# Side-chain swaps in a minibinder against a DUF4258 protein

The target is a bacterial DUF4258 domain-containing protein, and the chain used here may be just one domain of it.

Target sequence: MYTINDFRVLNNPENIILTQHSRRRFAERNISIDDICSTINSGEIIEQYSDDHPFPSCLIMGMSNDRIIHICASIDDEMIYLITAYIPNPEKWESDWKTRRN

Starting binder, 83 residues: MLELLVKANNMPPFSSDEEQAKLMAKAALNKFLGIDEEDLVVEEFFEVDDKTGAVGSVVRDKNGNRYLVILEDQGSAKVYRIQ

Co-folded model of the target and the binder:
Amino acid sequence: MYTINDFRVLNNPENIILTQHSRRRFAERNISIDDICSTINSGEIIEQYSDDHPFPSCLIMGMSNDRIIHICASIDDEMIYLITAYIPNPEKWESDWKTRRN
Amino acid sequence: MLELLVKANNMPPFSSDEEQAKLMAKAALNKFLGIDEEDLVVEEFFEVDDKTGAVGSVVRDKNGNRYLVILEDQGSAKVYRIQ
């Protein structure tokens, strides 16, 4: 299981790994690396994914530039692996942005 | 013919990476149907919707049953039995 401090101690752009596909996706969503870092700094873990494929991960909710951002990420070898990031869809998340609608 | 078995909103948000999405499809079958992941083979993978990034996997178990797993954005998923 992760704590938010596990991410905060690594929270520099040089420690965050993105794939080329993820970089393109984040640009389309207007989410920068600075937004990712701000979200981790301000954020809290709202879900834990303890499954082993490929690594345990978690969902972080935080804020950057007055936007709520969700980040799904894992840690391996002192690097943050950024699985995905998005602005939560109000059709899928309650108004607290932490609770999934049924 | 497809029979909907599961409609879920509690999967980890997936990466659009094909290999990770295939692993997530097997994880979904394990989570919802109790099928061991080592008994599952992904036979096909395809994009469902370029705008949302939704993807589909056709997965076979050791008994020859086939499933379609649709991974949708922000942790939604659907599992169908293929007849």

The target's site includes a helical stretch (His21, Ser22, Arg25, Arg29), strand residues (Tyr49, Ser57, Leu59, Cys72, Ile83, Thr84, Tyr86) and loops that carry Asp52 to Pro54, Ile87 to Asn89, Lys92, Trp93 and Arg100 to Asn102. The starting binder meets it mainly with two loops, one running from Asn9 to Ser16 and the other holding Asp73 and Gln74.

All structures here are computed, and each outcome reflects the predicted quality of an interface, untested by experiment. Every swap is in the binder, and each variant is built on and compared with the running best, initially the starting design.

## Ser16Gln and Gln74Leu

With Ser16Gln and Gln74Leu, the variant badly underperforms in silico. In the starting design, Ser16 rests on the target's His21 and hydrogen-bonds to Arg25. Gln74 lies against target Tyr86 and Lys92, hydrogen-bonds to Trp93 and the Asn89 backbone, and reaches Arg100 through its own backbone. The variant has no reliable placement. Leucine cannot make side-chain hydrogen bonds, a plausible cause, though Gln16 may contribute.

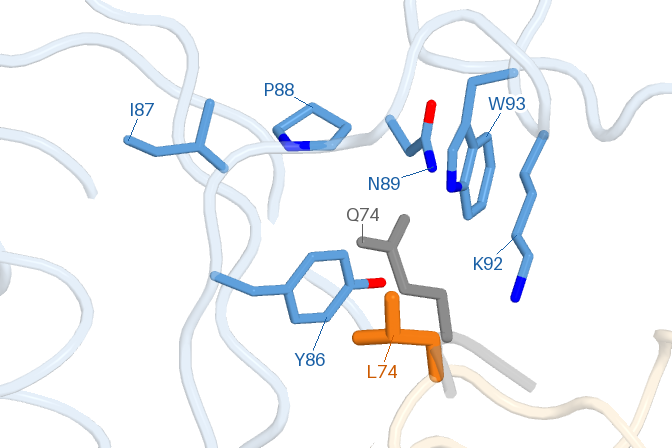
Gln74Leu near Tyr86, Asn89, Lys92 and Trp93, with the old side chain gray, the new one orange and the target's residues blue. Dashes in these pictures mark polar contacts in a single prediction; only those that persist from model to model count as bonds in the text.

## Pro12Glu

Pro12Glu underperforms the running best by a wide margin in silico. Pro12 sits in the first contact loop, against the target's Tyr49, and with glutamate there the model cannot settle on a binding mode. Proline both restrains the backbone and offers a nonpolar ring to an aromatic partner, so a flexible acid probably fails on both fronts.

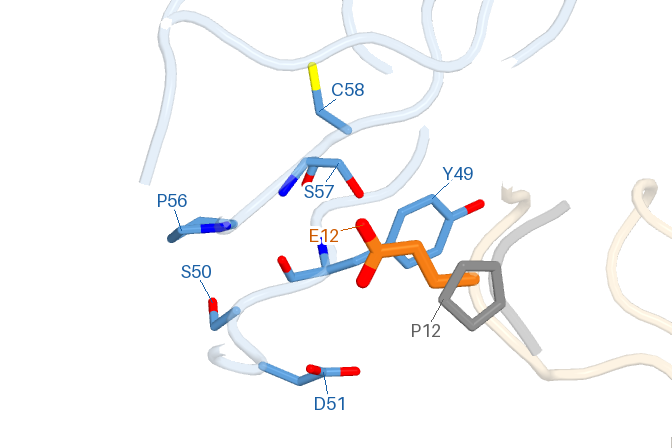
Pro12Glu near target Tyr49, Asp51 and Ser57, with the variant laid onto the earlier design's pose.

## Ser16Met and Gln74Glu

Ser16Met with Gln74Glu performs about level in silico, so the running best stands. Met16 leans on the target's Arg25, giving up serine's hydrogen bond and its contact with His21. Glu74 keeps all of glutamine's contacts, presumably because it has the same reach and can still accept hydrogen bonds. Nearby, binder Asp73 trades its salt bridge with target Lys92 for one with Arg29, and binder Glu72 takes up Lys92 as Ser76 lets go.

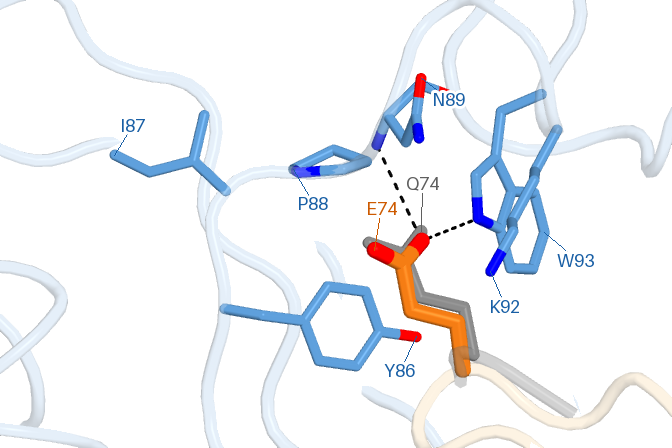
Gln74Glu among target Tyr86, Asn89, Lys92 and Trp93.

## Asn9Thr and Pro13Ala

Combining Asn9Thr and Pro13Ala gives a variant that underperforms heavily in silico. Asn9 hydrogen-bonds to the backbone of target Arg101 and, through its own backbone, to Arg100. Pro13 nestles among the target's Tyr49, Cys72 and Tyr86. No dependable pose remains. Threonine lacks the amide and alanine would fill less of that hollow, so either could be responsible.

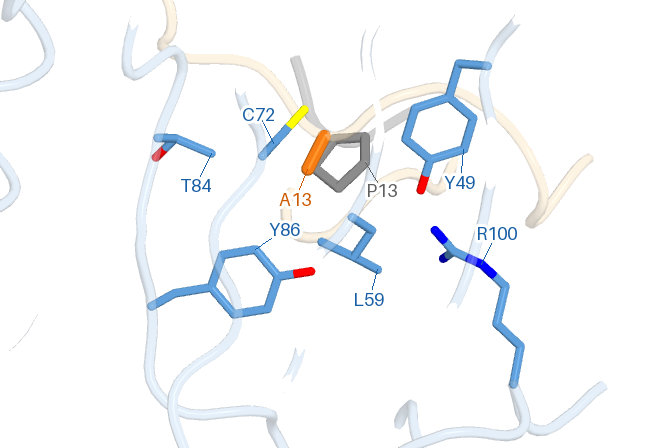
Pro13Ala beside target Tyr49, Leu59, Cys72 and Tyr86.

## Asn9Glu and Gln74Tyr

The Asn9Glu and Gln74Tyr variant also falls far short, underperforming in silico. These swaps alter the binder residues that hydrogen-bond around the target's Trp93, Arg100 and Arg101, and the predicted docking becomes uncertain. Glutamate is longer than asparagine and has no side-chain donor, while a tyrosine ring is unlikely to fit where glutamine does. Their effects cannot be separated.

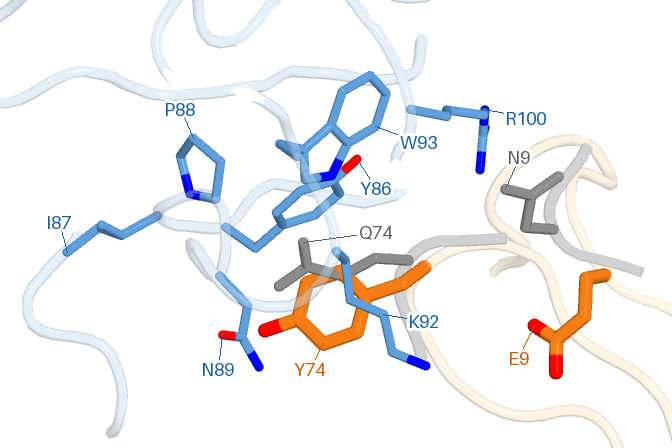
Gln74Tyr and Asn9Glu with target Tyr86, Asn89, Trp93 and Arg100.

## Ser15Tyr and Gln20Val

Ser15Tyr and Gln20Val together make little difference in silico and are not kept. Ser15 only grazes the target's Ile83, and tyrosine finds no lasting partner. Val20, in the binder's first helix, rests on target Pro54 just as glutamine does. Binder Phe14 gains packing against Pro54 and Ile83, and Gln74 gains a hydrogen bond to the target's Ile87 backbone, while Asp73 loses its salt bridge to Lys92. These changes may roughly cancel.

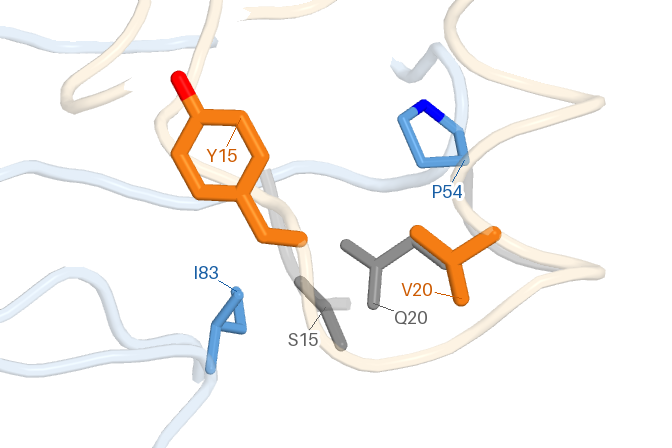
Gln20Val and Ser15Tyr with target Pro54 and Ile83.

## Asn9Asp and Asp73Glu

Asn9Asp paired with Asp73Glu strongly outperforms in silico and becomes the running best. Asp9 keeps the backbone hydrogen bond to target Arg100 but loses the bond to Arg101. Where Asp73 pairs with the target's Lys92, Glu73 forms salt bridges with Arg25 and Arg29 and hydrogen-bonds to Thr84. The extra methylene seems to put the carboxylate within easy reach of the basic helix.

Binder Asp50 also pairs with Arg25, although it comes close to the like-charged target Glu28. The backbone of binder Asp17 bonds to target His21, and Gln74 stops packing against Lys92. Glu73 is the likelier source of the gain, but it is not tested alone.

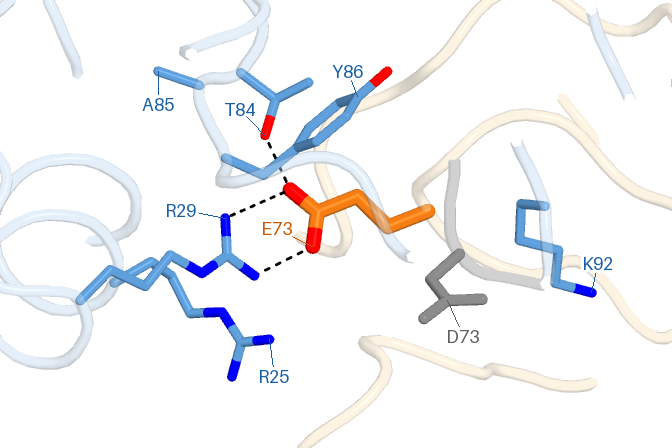
Asp73Glu with target Arg25, Arg29, Thr84 and Lys92.

## Gln20His

Gln20His outperforms in silico, and this variant takes over as the running best. In the preceding design, Gln20 no longer has a consistent partner on the target, and histidine merely brushes Ile83. Binder Gln74 also loses a hydrogen bond to the target's Ile87 backbone. The gain belongs to this single swap, but the contacts do not explain it.

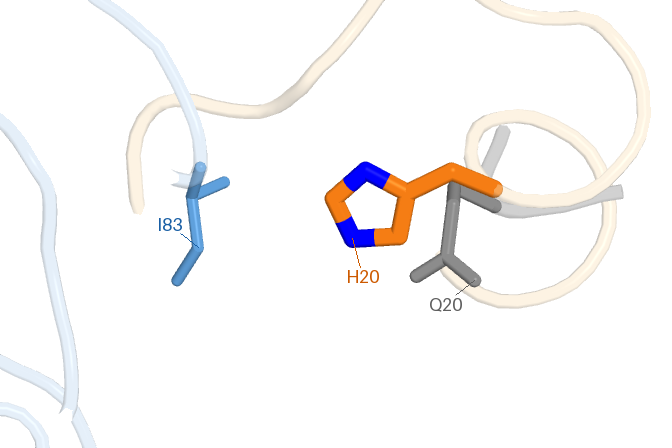
Gln20His beside target Ile83.

## Pro13Trp and Phe14Gln

In silico, Pro13Trp with Phe14Gln underperforms severely. Pro13 in the running best is enclosed by the target's Tyr49, Leu59, Cys72 and Tyr86, whereas tryptophan only skims Tyr49. Gln14 moves onto Cys72, leaving phenylalanine's light contact with Ile83 and Thr84.

The backbones of binder Asp9 and Met11 lose target Arg100, and Pro12 leaves Asp52. A new salt bridge from binder Glu47 to target Arg24 does not make up for this. The indole is probably too big for the hollow and displaces the loop, though Gln14 may share the blame.

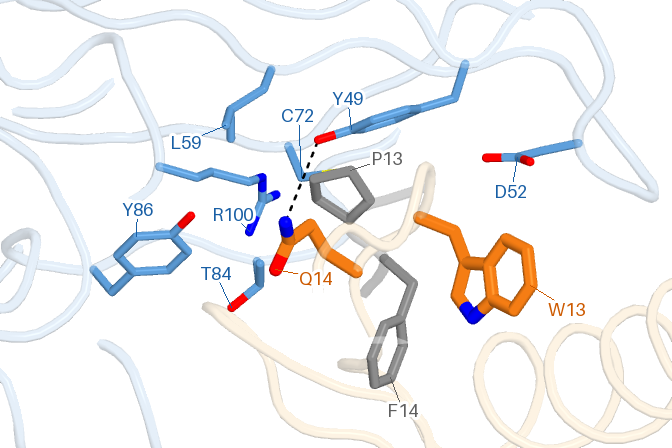
Pro13Trp and Phe14Gln near target Tyr49, Leu59, Cys72 and Tyr86, with the old binder laid onto the new pose.

## Phe14Tyr

Phe14Tyr on its own markedly underperforms in silico. Either ring makes only glancing contact with the target's Ile83 and Thr84. Binder Ser16 gains a hydrogen bond to target Arg25, and the backbone of binder Gly75 loses one to Arg100. These small shifts hardly explain so large a drop, and the added hydroxyl may simply lack a suitable place.

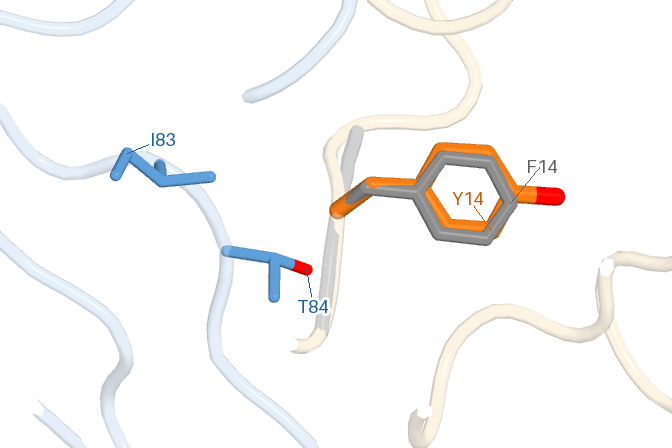
Phe14Tyr next to target Ile83 and Thr84.

## Pro12Lys and Ser16Asn

The variant carrying Pro12Lys and Ser16Asn underperforms sharply in silico. Lys12 keeps proline's packing against target Tyr49 and Asp52 and adds a salt bridge to Asp52, while Asn16 preserves serine's hydrogen bond to His21. However, binder Lys31 loses its own salt bridge to Asp52, Ala27 leaves target His53, and Asp9 releases Arg100. The new lysine may just displace an existing partner while loosening the loop, although Asn16 cannot be ruled out.

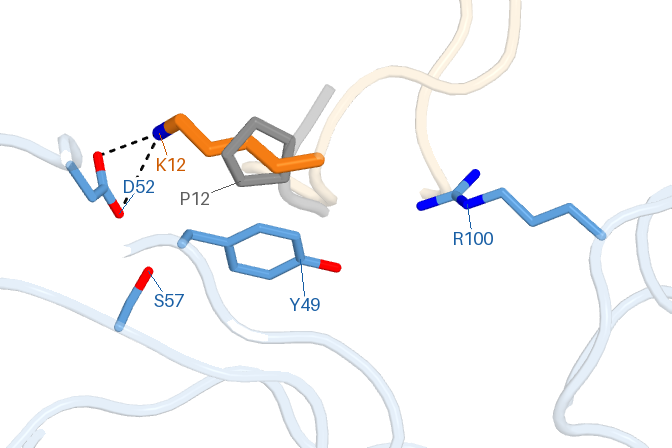
Pro12Lys with target Tyr49, Asp52, Ser57 and Arg100.

## Glu72Arg

Glu72Arg underperforms the running best in silico. Glu72, on a binder strand, forms a salt bridge with the target's Lys92, and arginine puts a positive charge beside that lysine instead. Binder Ser76 also loses its hydrogen bond to Lys92. Turning attraction into repulsion is the natural explanation.

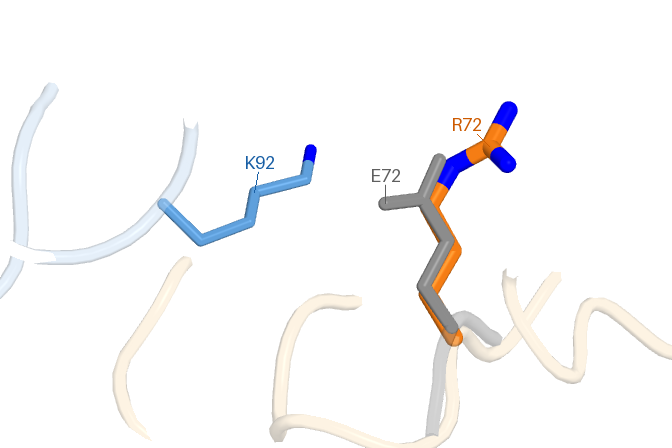
Glu72Arg facing target Lys92.

## Pro13Ala and Ser16Glu

A large drop follows Pro13Ala and Ser16Glu, which together underperform in silico. Ala13 keeps contact with target Cys72 and makes a backbone hydrogen bond to Tyr49, but proline's packing against Tyr49, Leu59 and Tyr86 is gone. Glu16 retains the bond to target His21 and forms a salt bridge with Arg25, which binder Glu73 loses. Backbone bonds from binder Asp17 to His21 and from Gly75 to Arg100 also disappear. An underfilled hollow would fit both Ala13 variants, but competition for Arg25 may matter too.

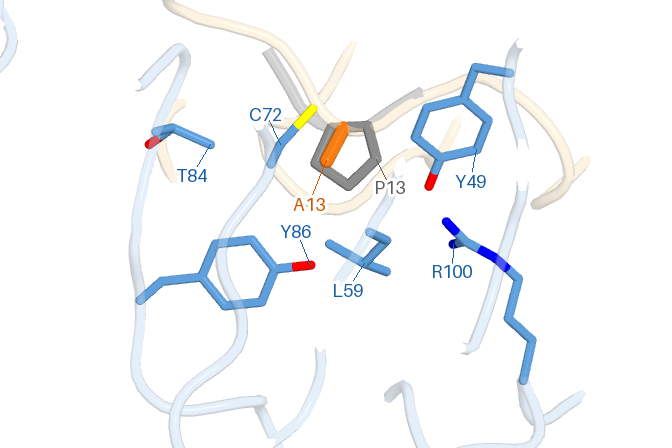
Pro13Ala against target Tyr49, Leu59, Cys72 and Tyr86.

## Glu72Asp

Shortening the acid with Glu72Asp makes the design underperform greatly in silico. Asp72 still forms the salt bridge with target Lys92, and binder Gln74 regains packing on that lysine, while Gly75 loses its backbone bond to Arg100. The contacts give no clear reason for the size of the loss. Since this drop exceeds the one for arginine, charge alone is evidently not enough, and glutamate's length or its greater preference for strands may count.

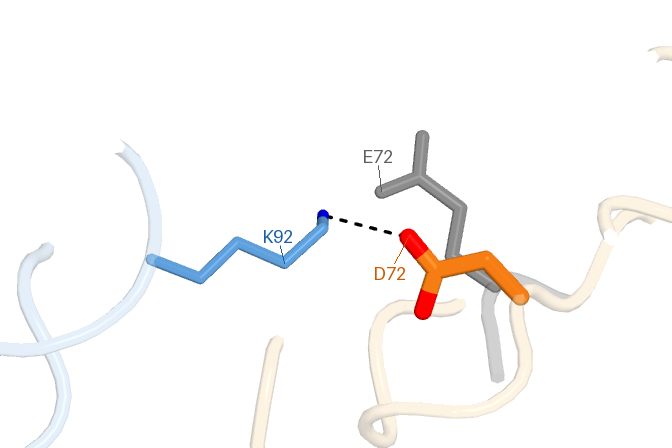
Glu72Asp beside target Lys92.

## Asp9Asn and Phe32Tyr

Together, Asp9Asn and Phe32Tyr outperform in silico and are carried forward as the running best. The restored Asn9 keeps its backbone bond to target Arg100, packs against that residue, and recovers the hydrogen bond to the Arg101 backbone. Its amide can donate to a carbonyl, which a carboxylate cannot. Position 32, in the binder's first helix, has no stable target contact with either ring.

The gain comes despite the loss of binder Gly75's bond to Arg100 and Ser76's to Lys92, so neither looks essential. Asn9 offers the more visible explanation, but an indirect effect of Tyr32 remains possible.

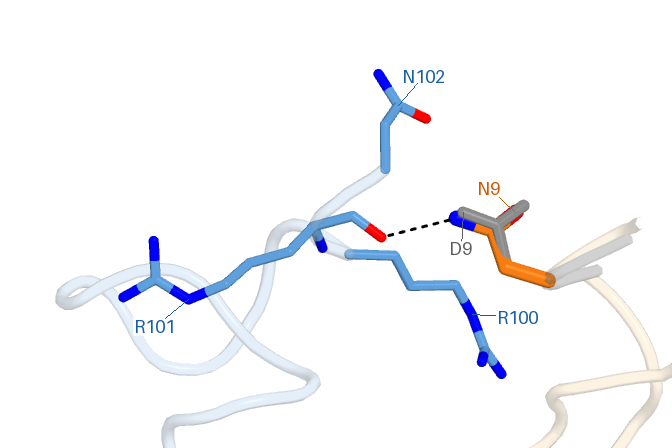
Asp9Asn with target Arg100, Arg101 and Asn102.

## Asn9Phe

With Asn9Phe, the design underperforms drastically in silico. Phenylalanine keeps none of asparagine's contacts with target Arg100 and Arg101, and the binder changes position. Binder Asp17, Ala27 and Lys31 lose their respective holds on target His21, His53 and Asp52. This suggests that a small polar residue here helps seat the whole binder.

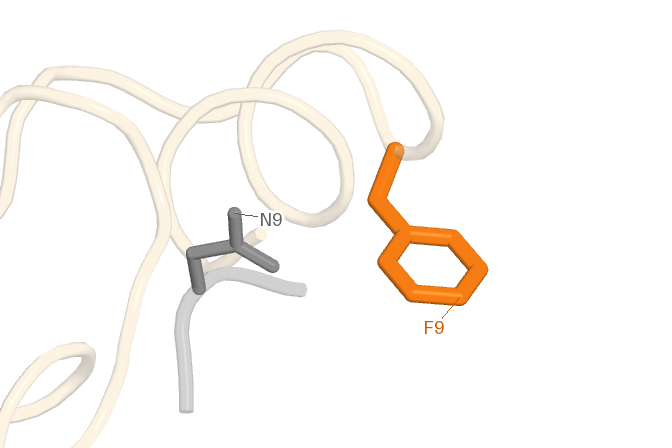
Asn9Phe, with the old binder laid onto the new pose and no target residue near enough to draw.

## Pro12Ile and Ser15Asp

Pro12Ile plus Ser15Asp underperforms by a long way in silico. Ile12 still lies against the target's Tyr49 and Asp52. Asp15 packs against Ile83, replacing serine's light touches on His21, Ser22, Ile83 and Thr84. Despite new hydrogen bonds from binder Asn9 and Gln74 to the target backbone, the loop loses Asn9's packing on Arg100, Pro13's on Cys72 and Ser16's bond to His21. Proline's hold on the loop's shape may matter more than nonpolar contact alone, though an acid against Ile83 could also be costly.

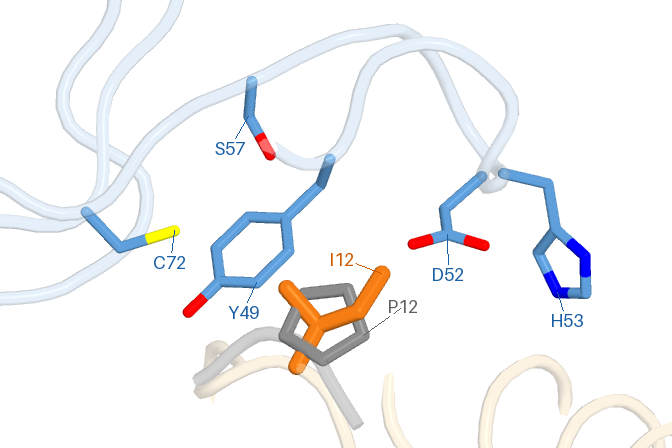
Pro12Ile near target Tyr49, Asp52 and His53.

## The final design and what the target wants

The best design overall is the Asp9Asn and Phe32Tyr variant. With position 9 back to asparagine, it differs from the start by Gln20His, Phe32Tyr and Asp73Glu. It far outperforms the start in silico, and its interface is predicted with confidence.

Final binder: MLELLVKANNMPPFSSDEEHAKLMAKAALNKYLGIDEEDLVVEEFFEVDDKTGAVGSVVRDKNGNRYLVILEEQGSAKVYRIQ

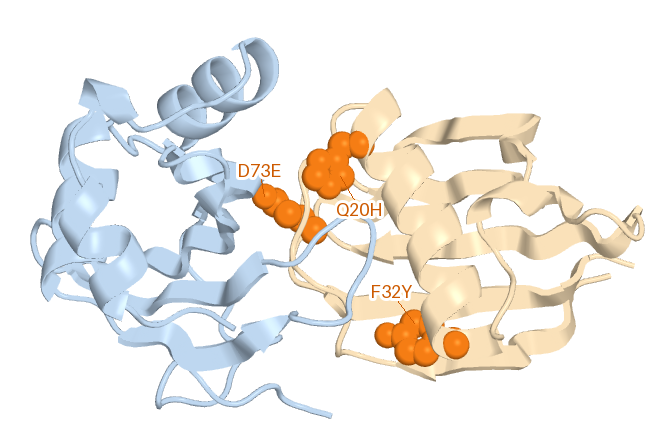
The final complex, with the target pale blue, the binder pale orange and the side chains that differ from the start as orange spheres.

The predictions favor a binder loop with Pro12 against the target's Tyr49 and Asp52, and Pro13 filling the hollow formed by Tyr49, Leu59, Cys72 and Tyr86. Every variant that replaces either proline fares much worse, although only Pro12Glu is tested alone. Position 9 favors a small polar side chain, probably best asparagine, which joins the Met11 backbone in holding target Arg100.

On the other contact loop and its adjoining strand, the models favor glutamate at 72 for target Lys92 and glutamate at 73 for Arg29 and Thr84. Position 74 suits glutamine, or apparently glutamate, hydrogen-bonding to target Asn89 and Trp93. Around the edge, binder Ser16 and Asp17 hold target His21, Lys31 pairs with Asp52, and Ala27, Asn30 and Glu37 meet His53. Phenylalanine at 14 and histidine at 20 are preferred for reasons the contacts leave open.

The predictions argue against a bulky ring at 9, tyrosine at 14, and arginine or aspartate at 72. With less certainty, they also discourage leucine or tyrosine at 74, and new charges that compete for target residues the binder already holds.